An arginine on a helix, with a long stem and a positively charged tip, stands out at this site on the CENP-V/GFA domain-containing protein from Pseudomonadota. The strands and loops around it mix charged and hydrophobic side chains. This protein is our target, and the binder is a 118-residue nanobody.

The target sequence: MTKAALPDPPYRGGCLCGSVRYCYSGRPRTLIACHCLDCQKQTGATNLLTLIGDRVAFTHEQGDVVRYRKTADSGRFADYVRCAQCGVRVWHEPLAAPEYCFIAVGTLDDPSWVVPVAHIWTSRAAPSAQIPPDAYATPQSPAADRSDLFAAFDRTYPR

The starting binder: ELQLVESGGGLVQAGGSLTVSCAASGFTFKIYRMHWSRQAPGKERELVATIYDDGTIGYADTVKGRFTISRDNAKNTLYLQMNSLKPEDTAMYYCAREGSRPSSNIYWGQGTQVTVSG

Co-folded model of the target and the binder:
């Protein structure tokens, strides 16, 4: 698979109604597809494409949000963040990983360049999911420090 | 006017302990999620600890088990107790308030320097 070039930051996005806007001004740490049942339920889709970045480079620029706290499959809490007006899930905030931001890729203004470098929780993947045979994949959670996910990104997008 | 003033930094030997604090004023401290972040020379800034208004706490992997974040809502003060310090913890440490509205992004104070020798 020929990857698209990694666009230069910033990466901008928001909700469906235009109320919530955000900006990620750093380099992505990784791009993943999560197939866990929580991600399926939270989105109503078969998986969630996520851009993981540095929290300090993430800016909530406009619009009110609401947070729904849920215990993840790991037993740790995550806050799922939605536009207060239209309900679109724009990012999430795992309490165990406050140093990162977790952007729902479908809410980027231009998500067309995004190809996940890793697939997690593939044991829960829908039968229709197409997981490339050469992609990094794990049946359950990644390494606790996410080093395997970050390495996959850096191999795909060398500095 | 919103102010965050960090203090308590200094020089400490590897393996030692230090507490930094942040005096907050100009806003209703007890209702906000607060953070500590740090920046070492030549490195990108990283968030190391967060504490919610309800007392829920999260830590970055690099500091888990060594650092403790806390808050005193009566004194409008945020704390970071740092134990088992390593030379890699040398950085400017910044207090921040979580923003949930467009004009209230994460606010950084002036910072307090922590230097770990050894």

Residues are numbered sequentially along each chain, not by an antibody scheme. All structures and binding effects here come from computation rather than measurement.

The starting binder uses its framework and all three binding loops, CDR1 to CDR3. Its E98 forms a salt bridge with that helical arginine, target R55, while its R33 and D54 pair with target E93 and R69, respectively. Each candidate is built on the baseline, the best design so far, and compared with it.

What does P102T do to binding? It is predicted to strengthen it. In CDR3, the proline rests against target E61 and Q62, whereas threonine only grazes target D64. Nearby, however, binder S104 settles against target H60, so removing the rigid proline may let the loop sit more comfortably. P102T joins the baseline.

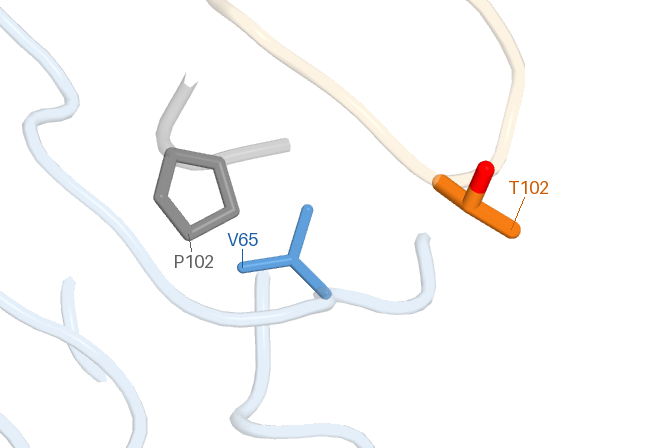
P102T near target V65, with the old side chain gray, the new one orange and the target residue blue. In every panel, a dashed line is a polar contact in that particular model; the text follows the consensus of the predictions, so the two can differ.

If you tried S104D, what would you anticipate? The prediction is a steep decline. This CDR3 serine lies against target H60, hydrogen-bonds to it through the backbone, and also bonds to target R67. With aspartate, no reliable bound arrangement emerges. Despite the arginine nearby, the spot may be too snug for a charged group. Serine stays.

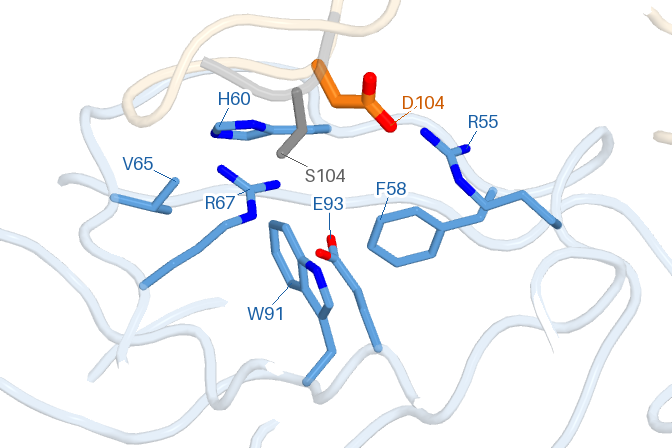
S104D laid onto the baseline pose, among target residues including H60, R67 and E93.

Is the S104R variant a weaker or stronger partner? Weaker, the modelling suggests. Arginine reaches target E61 and bonds to its backbone, but gives up serine's contacts with target H60 and R67. Since both charges fare poorly, the position seems to prefer something small and neutral.

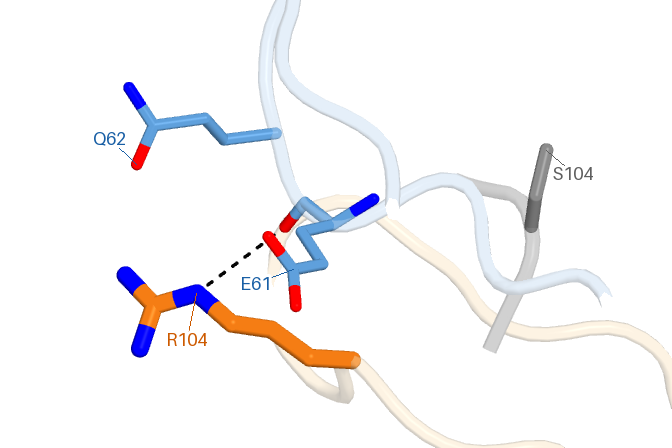
S104R with target E61 and Q62, the old binder laid onto the new pose.

After R33K/S104T, how well does the nanobody bind? About as well as before, by prediction. In CDR1, lysine only brushes target E93, where arginine makes a salt bridge, and in CDR3, threonine scarcely reaches target H60. The thinner contacts do not explain the steady result, though both mutations are chemically conservative. Neither is kept.

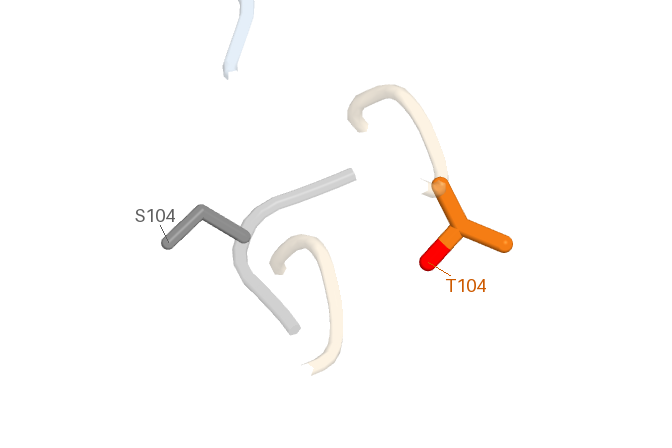
S104T, the old binder laid onto the new pose, with no target residue close enough to draw.

Weaker or stronger: the binder with R33N? Much weaker, as computed. The baseline's salt bridge to target E93 needs a positive partner, and with short, neutral asparagine the binder cannot be placed with confidence. Position 33 probably needs both reach and charge, so arginine remains.

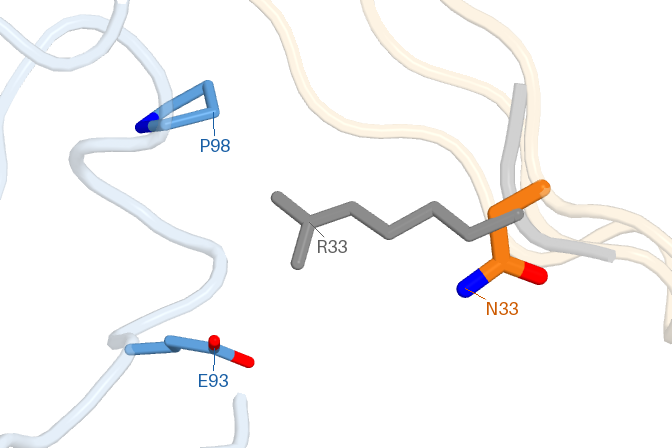
R33N with target E93 and P98.

Is T56K a good or bad idea for binding? Bad: predicted affinity drops sharply. This CDR2 threonine leans on target L95, and the lysine variant finds no convincing pose. A long, positive side chain plausibly fits poorly beside that hydrophobic leucine and the target's positive R69. The baseline stands.

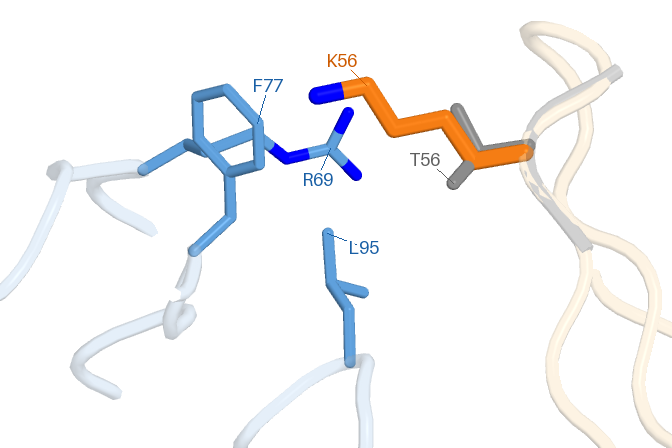
T56K laid onto the baseline pose, with target R69, F77 and L95.

What does Y59R do to binding? Nothing notable; predicted binding holds steady. Tyrosine and arginine at this CDR2 position both merely skim target A96, P98 and E99. The position appears too peripheral for even this large chemical change to matter, and tyrosine is retained.

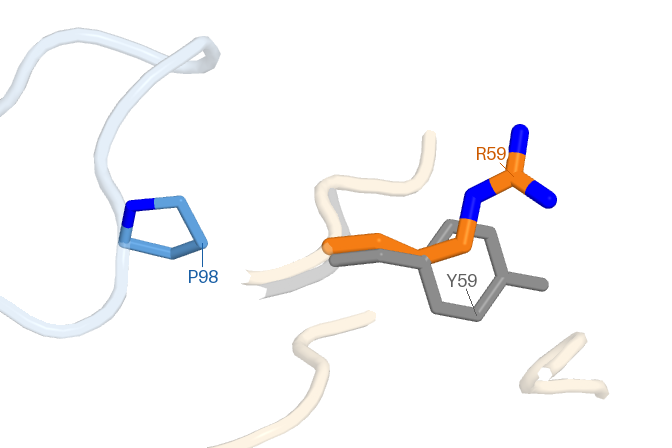
Y59R beside target P98.

What outcome would you expect from I106F? The model gives an improvement. Isoleucine in CDR3 lies against target R55, and phenylalanine keeps that contact while extending to target V56. Its broad ring likely covers more of the helix, where an arginine's stem and a valine both offer nonpolar surface. I106F is carried forward with P102T.

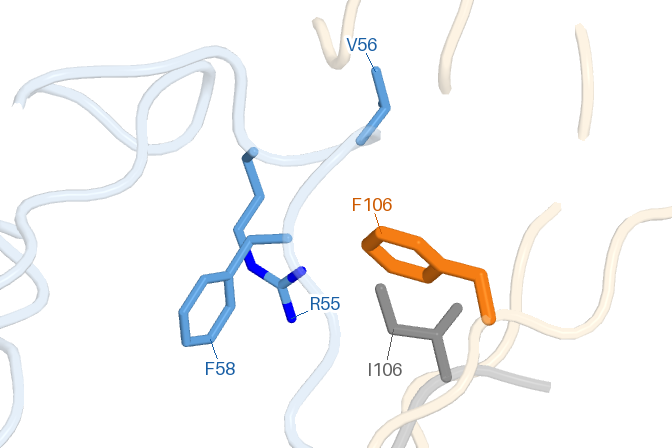
I106F with target R55, V56 and F58.

Does R101I make a weaker or stronger partner? Weaker, according to the prediction. The CDR3 arginine lightly touches target H60, G63, D64 and V65, and isoleucine retains only the first and last. Binder E98 also ends up near target E93, a pairing of like charges. Losing a positive charge beside acidic target D64 may be the cost, and the mutation is dropped.

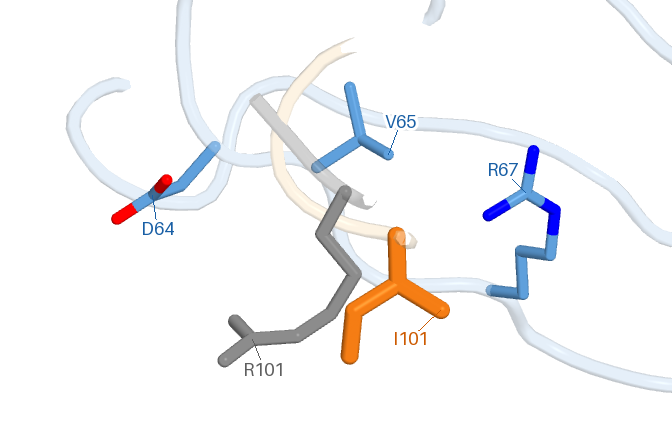
R101I with target D64, V65 and R67.

After R33K alone, how well does the binder hold on? Less well, the computation suggests. Both side chains form a salt bridge with target E93 and sit near positive target R67. Elsewhere, binder S103 and S104 gain hydrogen bonds to the backbone of target H60, while binder W108 leaves target V56. These mixed changes offer no clear explanation. The earlier neutral result involves S104T and a different baseline, so it need not transfer. Arginine stays.

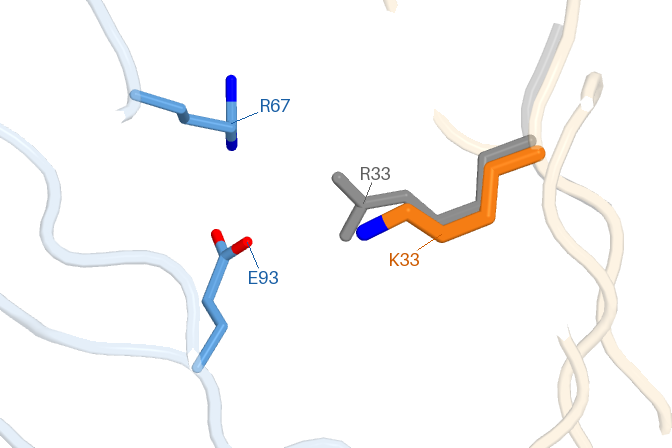
R33K with target R67 and E93.

Weaker or stronger: the binder with T56P/I57T? Stronger, as modelled. In CDR2, proline nestles against target F77 and L95, as threonine does in the baseline, and position 57 hardly meets that leucine either way. Farther off, the binder's framework D61 gains a salt bridge with target R146. Proline might steady the loop, but neither mutation can be credited alone. Both enter the baseline.

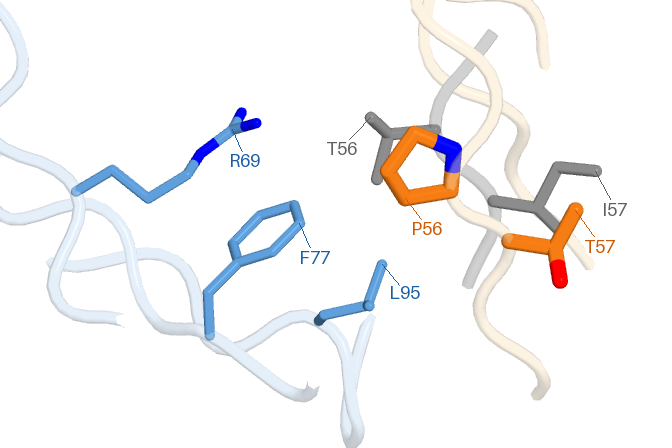
T56P/I57T with target R69, F77 and L95.

How about T50Y: good idea or bad? Bad, with a large fall in predicted binding. The CDR2 threonine fits against target P98, and with tyrosine no dependable complex is found. There is probably too little room for a bulky ring against this target loop, so threonine remains.

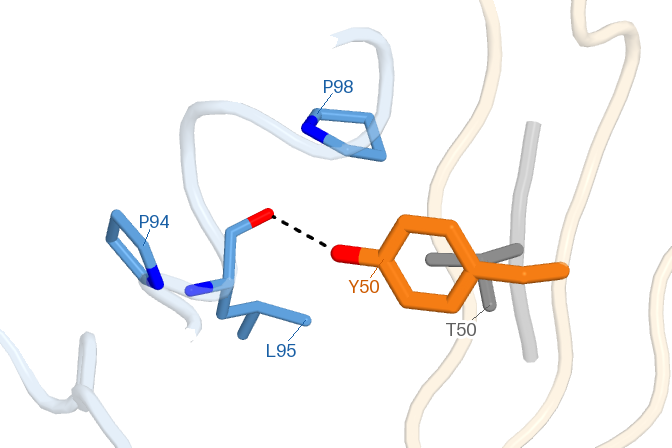
T50Y with target P94, L95 and P98.

What does T102S/N105K do to binding? Very little, by prediction. Serine sits against target D64 just as threonine now does. Lysine makes closer contact with target T59, where asparagine only grazes target T59 and H60. These CDR3 positions seem to allow some variety, but the pair is not adopted.

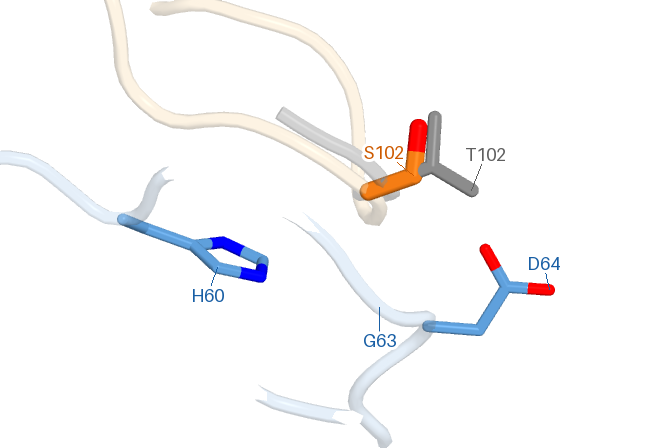
T102S with target H60, G63 and D64.

If you tried P56L/R101S, what would you anticipate? A decline is predicted. Leucine preserves proline's contacts with target F77 and L95. In this baseline, binder R101 forms a salt bridge with target D64; serine reduces that to a hydrogen bond while keeping the backbone bond to target V65. Binder Y52 loses target F77, binder D61 loses target R146, and binder E98 approaches target E93. Lost charge would fit with R101I, but either mutation could be responsible, and neither is kept.

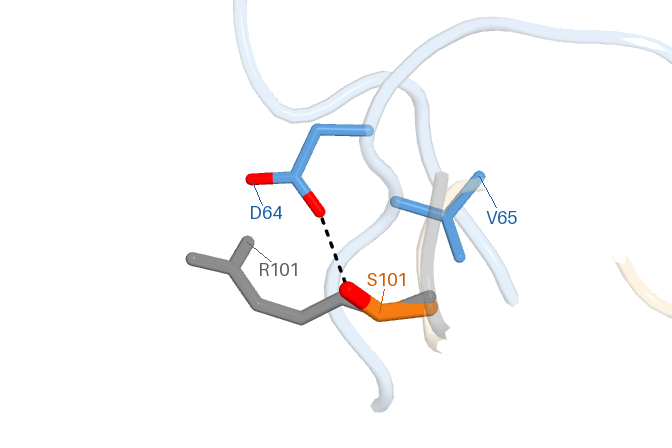
R101S with target D64 and V65.

Is the F106H variant a weaker or stronger partner? Far weaker, the modelling indicates. Histidine still lies against target R55 and even adds a hydrogen bond, while the binder's framework R45 and L47 gain contacts on that helix. However, binder T102 loses target D64, and binder D61 loses target R146. With isoleucine also ranking below phenylalanine, a large nonpolar ring seems to suit this spot best. Phenylalanine stays.

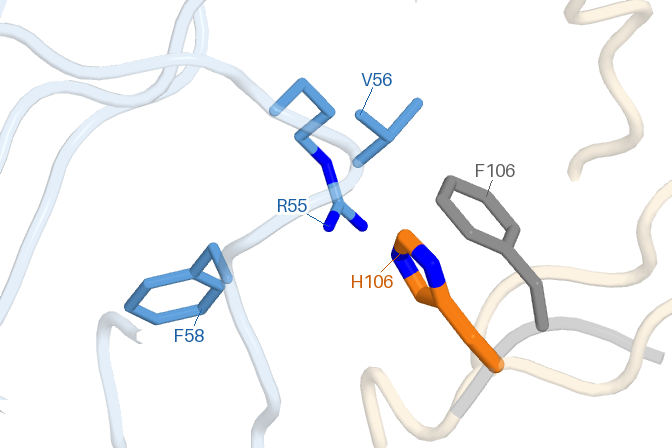
F106H with target R55, V56 and F58.

After Y52H, how well does the nanobody bind? It is expected to bind less well. The CDR2 tyrosine covers target F77 and L95, whereas histidine keeps the former and hydrogen-bonds to target R69. Binder P56 also loses target L95, and binder D61 loses target R146. Binder R33 gains a salt bridge with target D79, but new like-charge pairings appear too. The added polar contacts apparently do not repay the lost hydrophobic cover, and tyrosine remains.

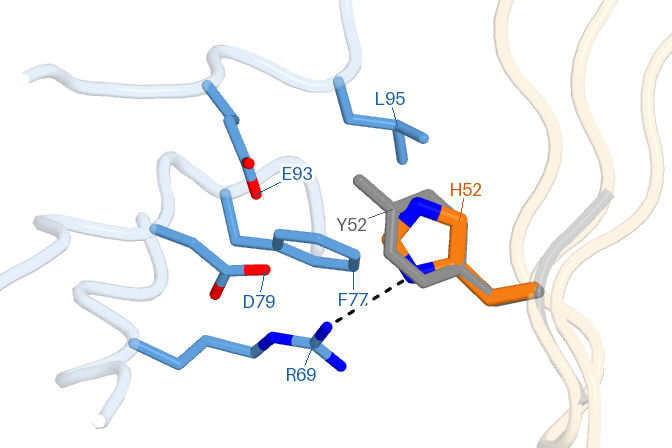
Y52H with target R69, F77, D79, E93 and L95.

Weaker or stronger: the binder with R101K? Neither, as computed. Lysine trades arginine's salt bridge to target D64 and backbone bond to target V65 for glancing contacts, and binder D61 loses target R146. Set beside the isoleucine and serine candidates, this suggests that positive charge here matters more than exact bonding. The baseline is unchanged.

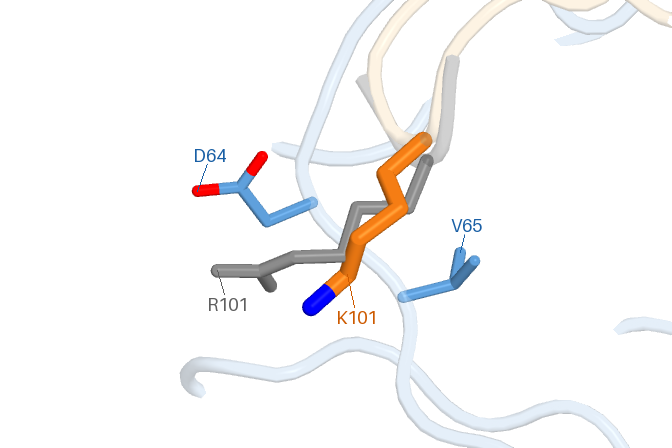
R101K with target D64 and V65.

The best design overall carries T56P/I57T/P102T/I106F. It is predicted to bind far better than the start, and its interface is modelled with confidence.

Its sequence: ELQLVESGGGLVQAGGSLTVSCAASGFTFKIYRMHWSRQAPGKERELVATIYDDGPTGYADTVKGRFTISRDNAKNTLYLQMNSLKPEDTAMYYCAREGSRTSSNFYWGQGTQVTVSG

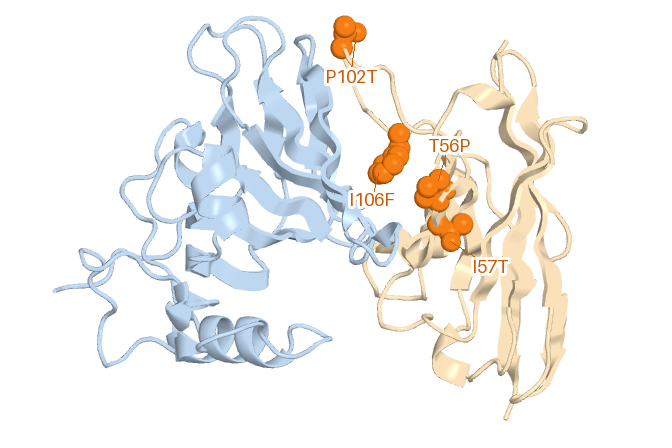
The whole final complex, with the target pale blue, the binder pale orange and the side chains that differ from the start as orange spheres.

For this target, the predictions favor a binder that covers two patches with nonpolar side chains. One is the helix around target R55, best met by phenylalanine at binder position 106. The other is target F77 and L95, covered by binder Y52 and P56, the proline favored together with T57. Complementary charges surround them: binder R33 with target E93, binder D54 with target R69, binder E98 with target R55, and arginine or lysine at binder position 101 near target D64. The roles of binder D54 and E98 rest on modelled contacts alone, as do those of framework L47, A60, D61 and K64 along the target loop from A96 to E99.

The predictions also favor small, neutral side chains at binder positions 50 and 104, and threonine over proline at 102, while 59 and 105 appear more forgiving. They argue against bulk at 50, either charge at 104, lysine at 56, shortening the arginine at 33, removing the charge at 101, and histidine at 52 or 106, even when it brings a new hydrogen bond.